# Mutating a nanobody against GTP-dependent dephospho-CoA kinase

Target, GTP-dependent dephospho-CoA kinase from Sulfodiicoccus acidiphilus: MCFTPPSSMRPELSRPYGILFINDDALVSFLIRFNGVITVGDYVTSILRNRGVKPVLSVVDGTTRRVSFSSSITFQKEVRNPPSTISLEAFKVIAEALERRGGETIMVRGEEDMLVIPVLLLAPEGDVVVYGQPKAGAVALEVSQPMRWRASSLLRAMEVKEC

Starting nanobody, numbered sequentially along the chain: QVQLQESGGGLVQPGGSLRLSCAASGRTSNSLFDSWFRQAPGKEREFVATAFPPADLTFYADSVQGRFTVSRDNAKNTVYLQMNSLKPEDTAVYYCAILDSPSRPSGYRYWGQGTQVTVSS

The two are predicted to dock like this:
Amino acid sequence: MCFTPPSSMRPELSRPYGILFINDDALVSFLIRFNGVITVGDYVTSILRNRGVKPVLSVVDGTTRRVSFSSSITFQKEVRNPPSTISLEAFKVIAEALERRGGETIMVRGEEDMLVIPVLLLAPEGDVVVYGQPKAGAVALEVSQPMRWRASSLLRAMEVKEC
Amino acid sequence: QVQLQESGGGLVQPGGSLRLSCAASGRTSNSLFDSWFRQAPGKEREFVATAFPPADLTFYADSVQGRFTVSRDNAKNTVYLQMNSLKPEDTAVYYCAILDSPSRPSGYRYWGQGTQVTVSS
């Protein structure tokens, strides 16, 4: 079972929320104010780990497996998440990893970009989510009440379908 | 060991109402999804409704939207399915299913034995 957005929702899903960083040093400096860093996407996971950031959770899909970074990634869990969906199993795997806060890497079979939504809903306030914005950089999105309300509103508008 | 027991099924006329209950023994209150499924004879089990407690959200299959309501009573450790405006197409065995957090195995871990709902004129 998966949450699937209706087509009318695509413009809202594309709106940037959070702070866009094009400079990695500025991003890393910004992140130190938060209790925990969660990365979603291979690119931001690679950049931040190479800069000595230790995320409490990383969610990747392995699309960069042809580069040396992805070929050396160790992951603790694997979850199926079809493109443009959020699987119920992804909620479970993310919740478990966030409870442990052990720096785990979840490998996604499919796409991981929608999984920012379950992270925002399940992570404690004071954490920060970092994800890639295509052709723009990296977005840092604080786990806060306003962002949880937005994530909840997005999920509420979705349908549960067999996937 | 968690056990689920569905109750509240029965025979009802079209347009009638039933309330199903799913009592959990040994269950914690930390579920991610409290779900209802149904299976008609000769058909595959299909999704009916789920509650997502972390954000206080509920979701419904298109076929039951506006007619069915899922809810929970944490004090009684019980999940409910209120079924209104029942149709012959709603005839099925209804199953309760729970996805816990944290949970040891993947997928829906706990399934009830089911309760029969028959909508017949």

Nothing here was measured: all structures and binding effects are computational predictions.

## Design 1: p.Pro53Val

Binder Pro53, in CDR2, had no stable contact with the target. The p.Pro53Val variant's predicted engagement with the target intensified, and it became the parent sequence. Val53 made no stable contact either, so contacts did not explain the gain. Removing proline's backbone constraint may have helped the loop settle.

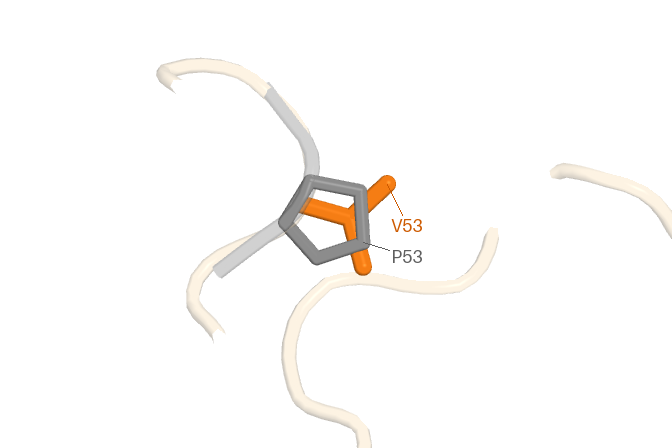
The site of p.Pro53Val, with the old side chain gray and the new one orange; target residues, blue in these close-ups, are too distant to appear. The close-ups each come from a single predicted structure, whose polar contacts are dashed; a bond that most other predictions lack is treated as absent in the text.

## Design 2: p.Tyr108Leu

Binder Tyr108, in CDR3, grazed target Leu88. With p.Tyr108Leu, predicted binding went down, and tyrosine stayed. Leu108 had no lasting target contact, perhaps because the shorter side chain could not reach that hydrophobic spot.

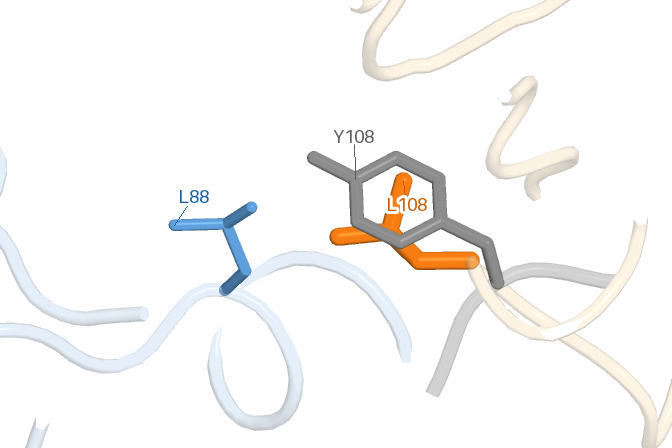
The p.Tyr108Leu site beside target Leu88.

## Design 3: p.Leu32Tyr and p.Ser103Asn

In the binder, CDR1 Leu32 rested against target Lys92 and Ala95, while CDR3 Ser103 hydrogen-bonded to Lys92 and, through backbone bonds, to Lys92 and Glu96. Together, the mutations were predicted to impair binding severely and were dropped. No reliable complex emerged. Either larger side chain could have crowded this target helix, but their effects could not be separated.

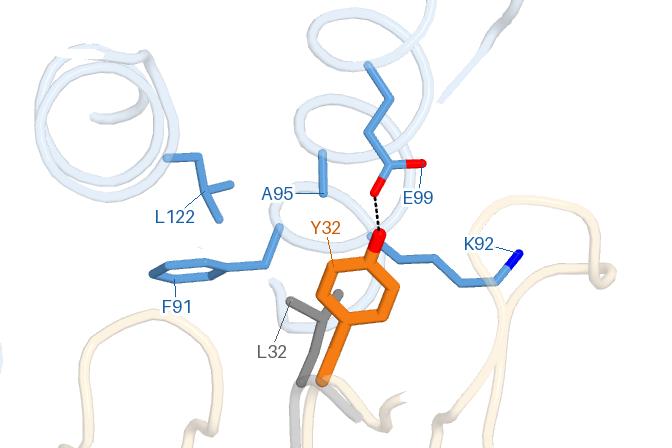
The p.Leu32Tyr site with target Phe91, Lys92, Ala95, Glu99 and Leu122.

## Design 4: p.Leu57Ile

Binder Leu57, in CDR2, lay against target Ser152, Leu155 and Arg156. Swapping in isoleucine left a much weaker predicted binder, so the parent sequence stood. The nanobody shifted on the target, Ile57 lost Leu155, and binder Asp62 no longer sat near the like-charged target Glu159. Isoleucine branches closer to the backbone, which may have fitted poorly in this particular parent sequence.

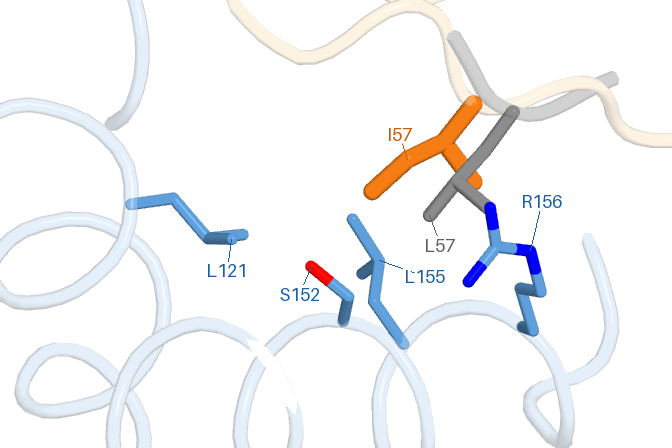
The p.Leu57Ile site with target Leu121, Ser152, Leu155 and Arg156.

## Design 5: p.Phe52Met

Binder Phe52, in CDR2, nestled against target Phe91, Leu121 and Leu155. The predicted effect of p.Phe52Met was far weaker binding, and it was discarded. The variant could not be placed confidently on the target. Methionine is hydrophobic too, so this patch probably needed the ring's flat, rigid shape as well.

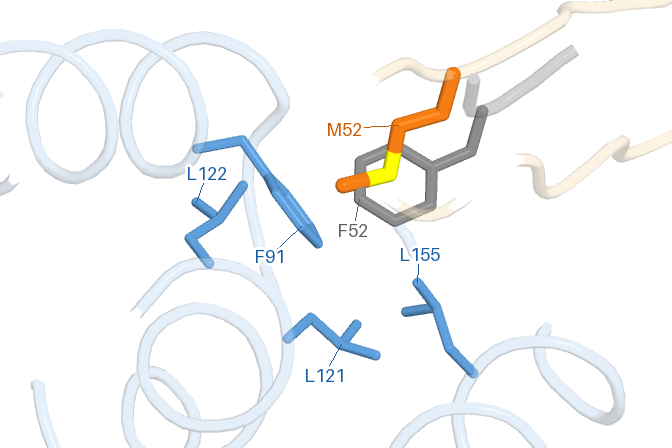
The p.Phe52Met site with target Phe91, Leu121, Leu122 and Leu155.

## Design 6: p.Phe52Tyr and p.Ser101His

Binder Phe52 had the same three hydrophobic partners, and CDR3 Ser101 brushed target Glu96 and Glu99. When both mutations were applied, predicted binding fell steeply, and neither was kept. The binding orientation became uncertain. Tyrosine may have pushed a hydroxyl into a nonpolar patch, although the bulkier histidine could equally have been responsible.

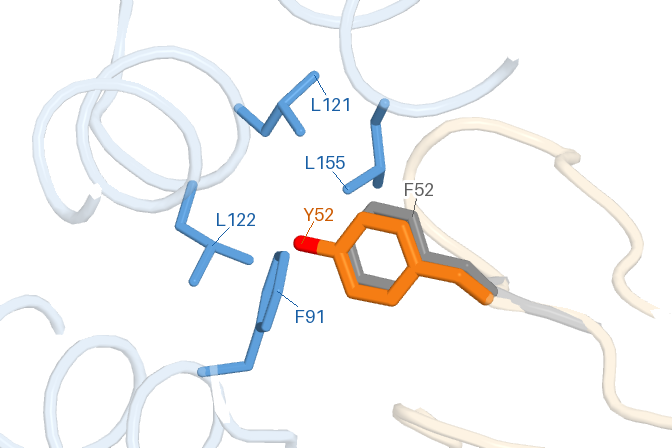
The p.Phe52Tyr site with target Phe91, Leu121, Leu122 and Leu155.

## Design 7: p.Asp34Met and p.Pro102Arg

Binder Asp34, in CDR1, had no persistent target contact, and CDR3 Pro102 only skimmed target Lys92 and Glu96. The double variant's modelled engagement with the target intensified, and both mutations entered the parent sequence.

Arg102 formed a salt bridge with target Glu99, while binder Ser101 gained a hydrogen bond to Glu99 and contact with Ala95. Met34 still had no steady partner. Pairing a positive charge with the acidic end of this helix was a plausible reason, but neither mutation was tried alone.

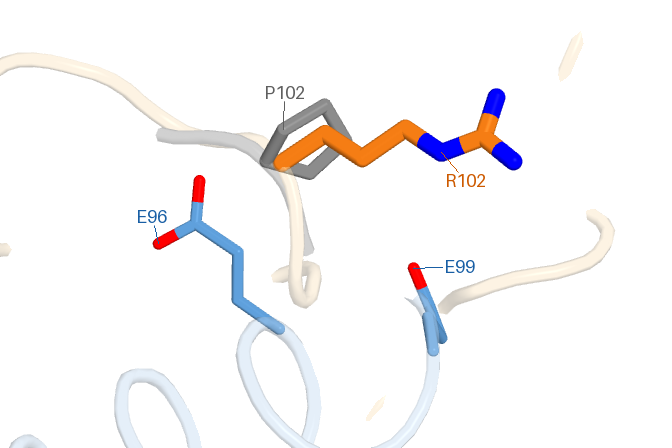
The p.Pro102Arg site with target Glu96 and Glu99.

## Design 8: p.Leu57Ile in the updated parent sequence

Binder Leu57 still leaned on target Ser152, Leu155 and Arg156. This time, predicted binding stayed roughly put with p.Leu57Ile, and leucine was retained. Ile57 held all three contacts, binder Tyr108 settled against target Leu88, and the Asp62 approach to target Glu159 again disappeared. The new CDR3 contacts may have steadied the complex enough to tolerate a mutation that had been costly in design 4.

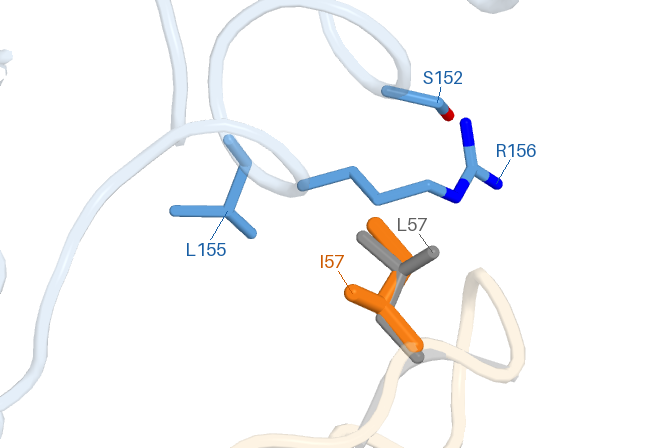
The p.Leu57Ile site with target Ser152, Leu155 and Arg156.

## Design 9: p.Leu99Arg

Binder Leu99, in CDR3, sat against target Leu88. The mutation was expected to impair binding badly and was not carried forward. No dependable binding arrangement was found. Arginine would have put a charge against a hydrophobic residue and near the positive target Lys92, both plausible penalties.

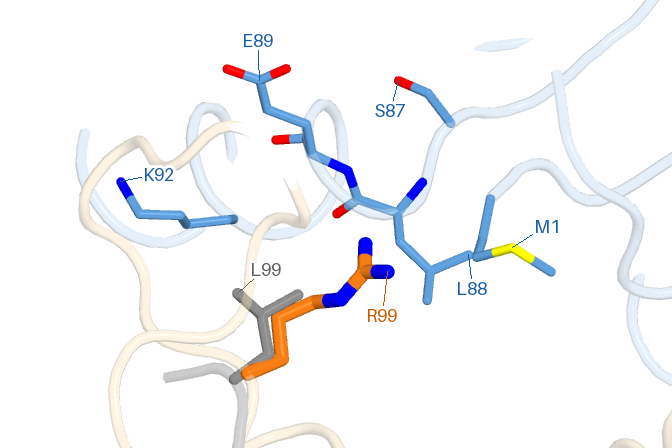
The p.Leu99Arg site with target Met1, Ser87, Leu88, Glu89 and Lys92.

## Design 10: p.Phe59Asn and p.Asp100Tyr

Binder Phe59, in CDR2, spanned target Phe3, Leu155, Arg156 and Val160, while CDR3 Asp100 lightly touched Lys92. Swapping in this pair left a far weaker predicted binder, and the parent sequence was unchanged. The complex could not be modelled with confidence. Small, polar asparagine seemed a poor cover for that largely nonpolar surface, though losing a negative charge near Lys92 could also have mattered.

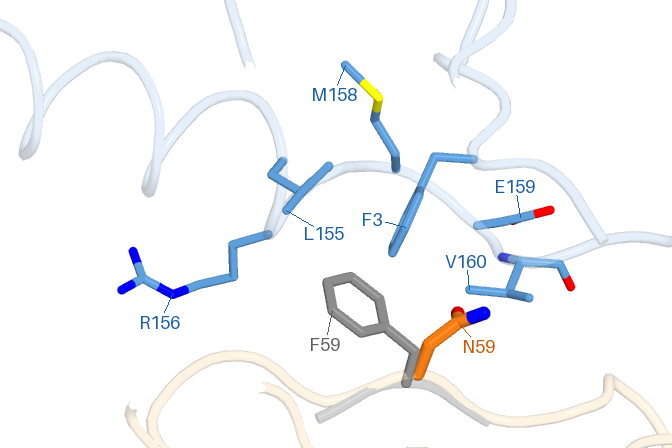
The p.Phe59Asn site with target Phe3, Leu155, Arg156, Met158, Glu159 and Val160.

## Design 11: p.Arg104Ser

Binder Arg104, in CDR3, formed a salt bridge with target Glu96 but also lay near the positive Lys77 and Arg100. The computed effect of p.Arg104Ser was neither stronger nor weaker binding, so arginine remained. Ser104 merely grazed target Lys92, and binder Arg102 lost its bridge to Glu99. Relief from repulsion may have offset the lost attractions.

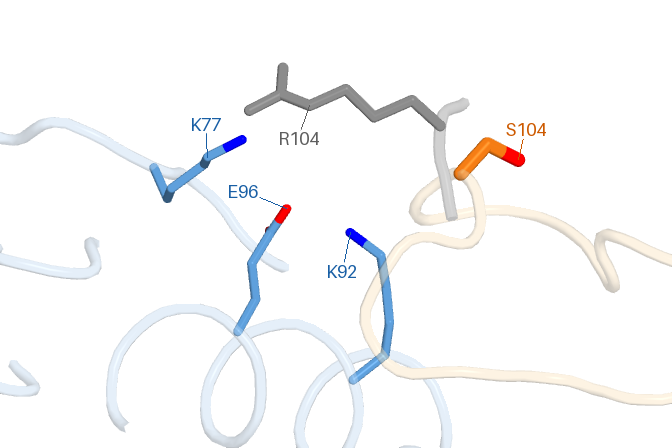
The p.Arg104Ser site with target Lys77, Lys92 and Glu96.

## Design 12: p.Ser106Gly

Binder Ser106, in CDR3, hydrogen-bonded to target Glu89. When p.Ser106Gly was applied, predicted binding stayed about flat, and the mutation was not adopted. Gly106 reached Glu89 with a backbone hydrogen bond instead, which suggested that the hydroxyl was dispensable.

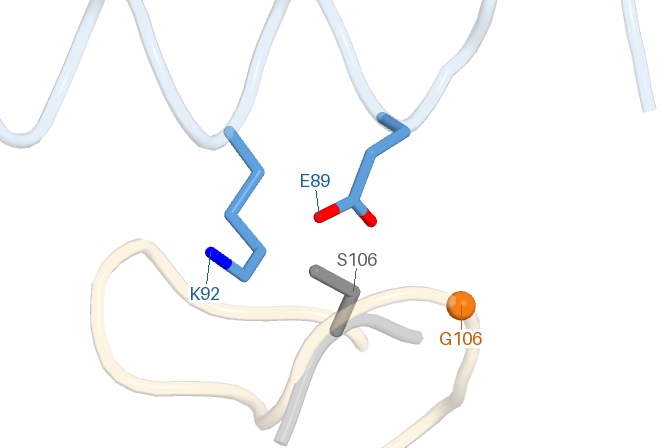
The p.Ser106Gly site with target Glu89 and Lys92.

## Design 13: p.Phe52Ile

Binder Phe52 was still seated on target Phe91, Leu121 and Leu155. The p.Phe52Ile variant's predicted engagement with the target faded sharply, so phenylalanine stayed. No trustworthy complex was obtained. As with methionine, hydrophobicity alone seemed insufficient, and the tyrosine design was also consistent with a site shaped for a plain aromatic ring.

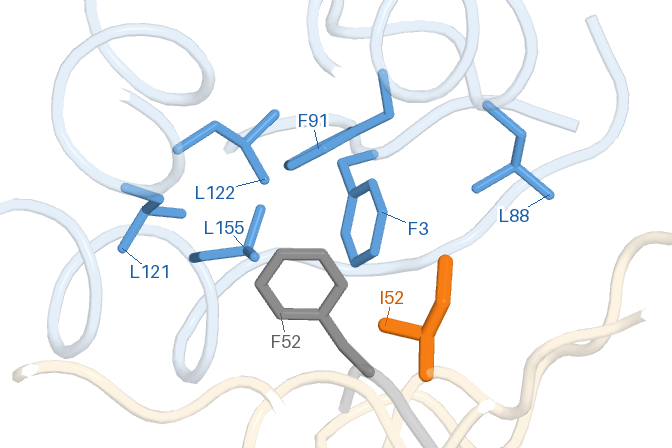
The p.Phe52Ile site with target Phe3, Leu88, Phe91, Leu121, Leu122 and Leu155.

## Design 14: p.Phe59Gly

Binder Phe59 covered target Phe3, Leu155, Arg156 and Val160. With p.Phe59Gly, predicted binding went far down, and the mutation was rejected. The nanobody no longer had a well-defined placement. This single change implicated position 59 directly: like asparagine, glycine probably could not replace the ring's broad nonpolar contact.

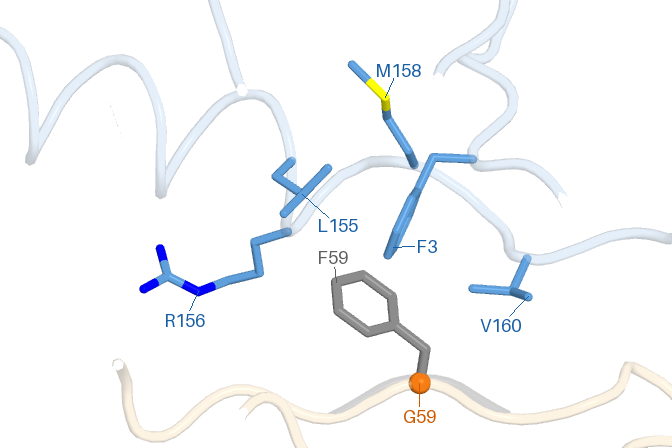
The p.Phe59Gly site with target Phe3, Leu155, Arg156, Met158 and Val160.

## Design 15: p.Arg109Ala

Binder Arg109, in CDR3, had no consistent target contact. The mutation was predicted to improve binding, and it joined the parent sequence. Ala109 had no steady contact either, but binder Leu32 picked up target Phe91, and Asp100 (through a backbone bond) and Ser103 gained hydrogen bonds to target Lys92. The effect appeared indirect, perhaps from CDR3 sitting differently without the long, charged side chain.

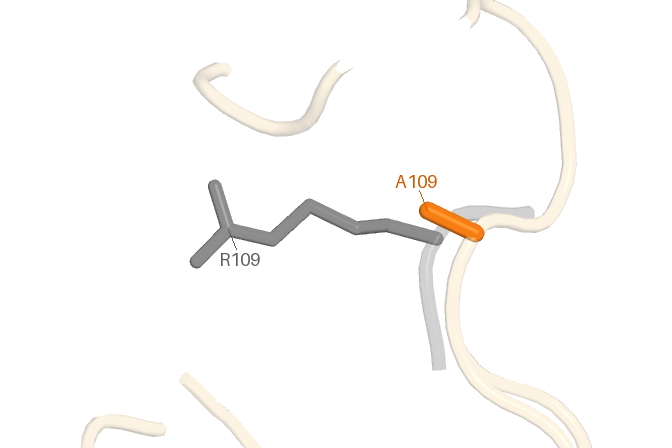
The p.Arg109Ala site, with no target residue near enough to be drawn.

## Design 16: p.Phe33Tyr

Binder Phe33, in CDR1, was tucked against target Phe3, Leu88 and Phe91. Swapping in tyrosine left a much weaker predicted binder, and the parent sequence was kept. No convincing complex formed in the prediction. The only addition was a hydroxyl, which presumably lacked room or a hydrogen-bond partner in this hydrophobic cluster.

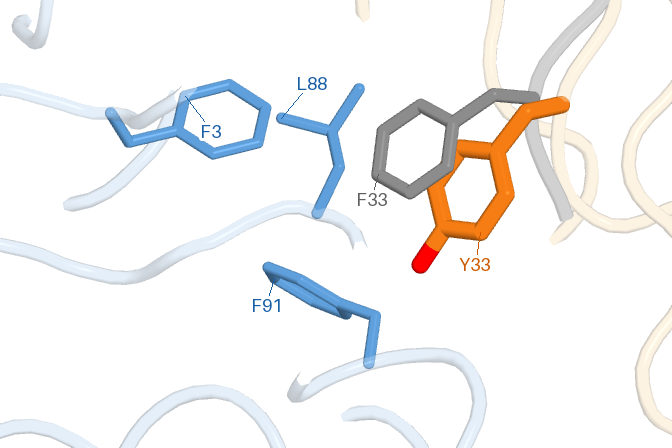
The p.Phe33Tyr site with target Phe3, Leu88 and Phe91.

## The resulting nanobody

The best was design 15, carrying p.Asp34Met, p.Pro53Val, p.Pro102Arg and p.Arg109Ala. Its interface was modelled confidently, and its predicted binding was far better than that of the starting nanobody.

Final sequence: QVQLQESGGGLVQPGGSLRLSCAASGRTSNSLFMSWFRQAPGKEREFVATAFVPADLTFYADSVQGRFTVSRDNAKNTVYLQMNSLKPEDTAVYYCAILDSRSRPSGYAYWGQGTQVTVSS

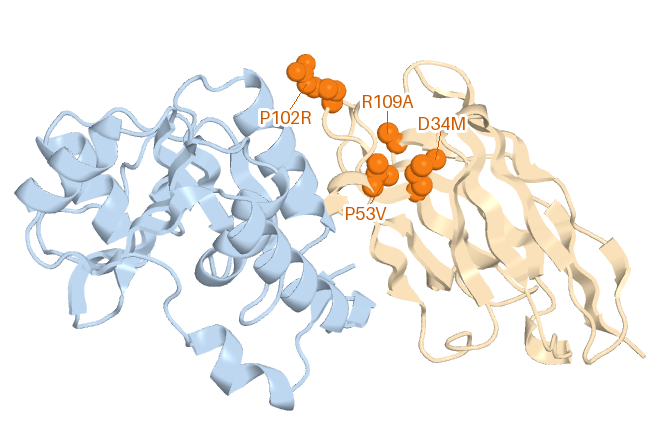
The whole final complex, with the target pale blue, the binder pale orange and side chains that differ from the start as orange spheres.

## What this target wants from a binder

The predictions favored phenylalanine at binder positions 33, 52 and 59, covering target Phe3, Leu88, Phe91, Leu121, Leu155 and Val160. Around that core, they favored leucine at 99 and tyrosine at 108, both facing target Leu88. Leucine was the safer choice at 57, where tolerance of isoleucine depended on the parent sequence. Binder Leu32, Phe47 and Pro54 added packing but were never varied alone.

Along the target helix bearing Glu89, Lys92, Glu96 and Glu99, the favored design used polar CDR3 contacts: Ser101 and Arg102 toward Glu99, and Asp100 and Ser103 toward Lys92. Binder positions 104 and 106 accepted smaller residues with little predicted change. Val53 and Ala109 were favored without steady target contacts, so positions beside the interface also deserved attention.

The predictions argued against replacing the core rings with smaller or nonaromatic side chains, adding a hydroxyl at binder position 33 (and possibly 52), putting a positive charge at 99, or enlarging 32 and 103 together.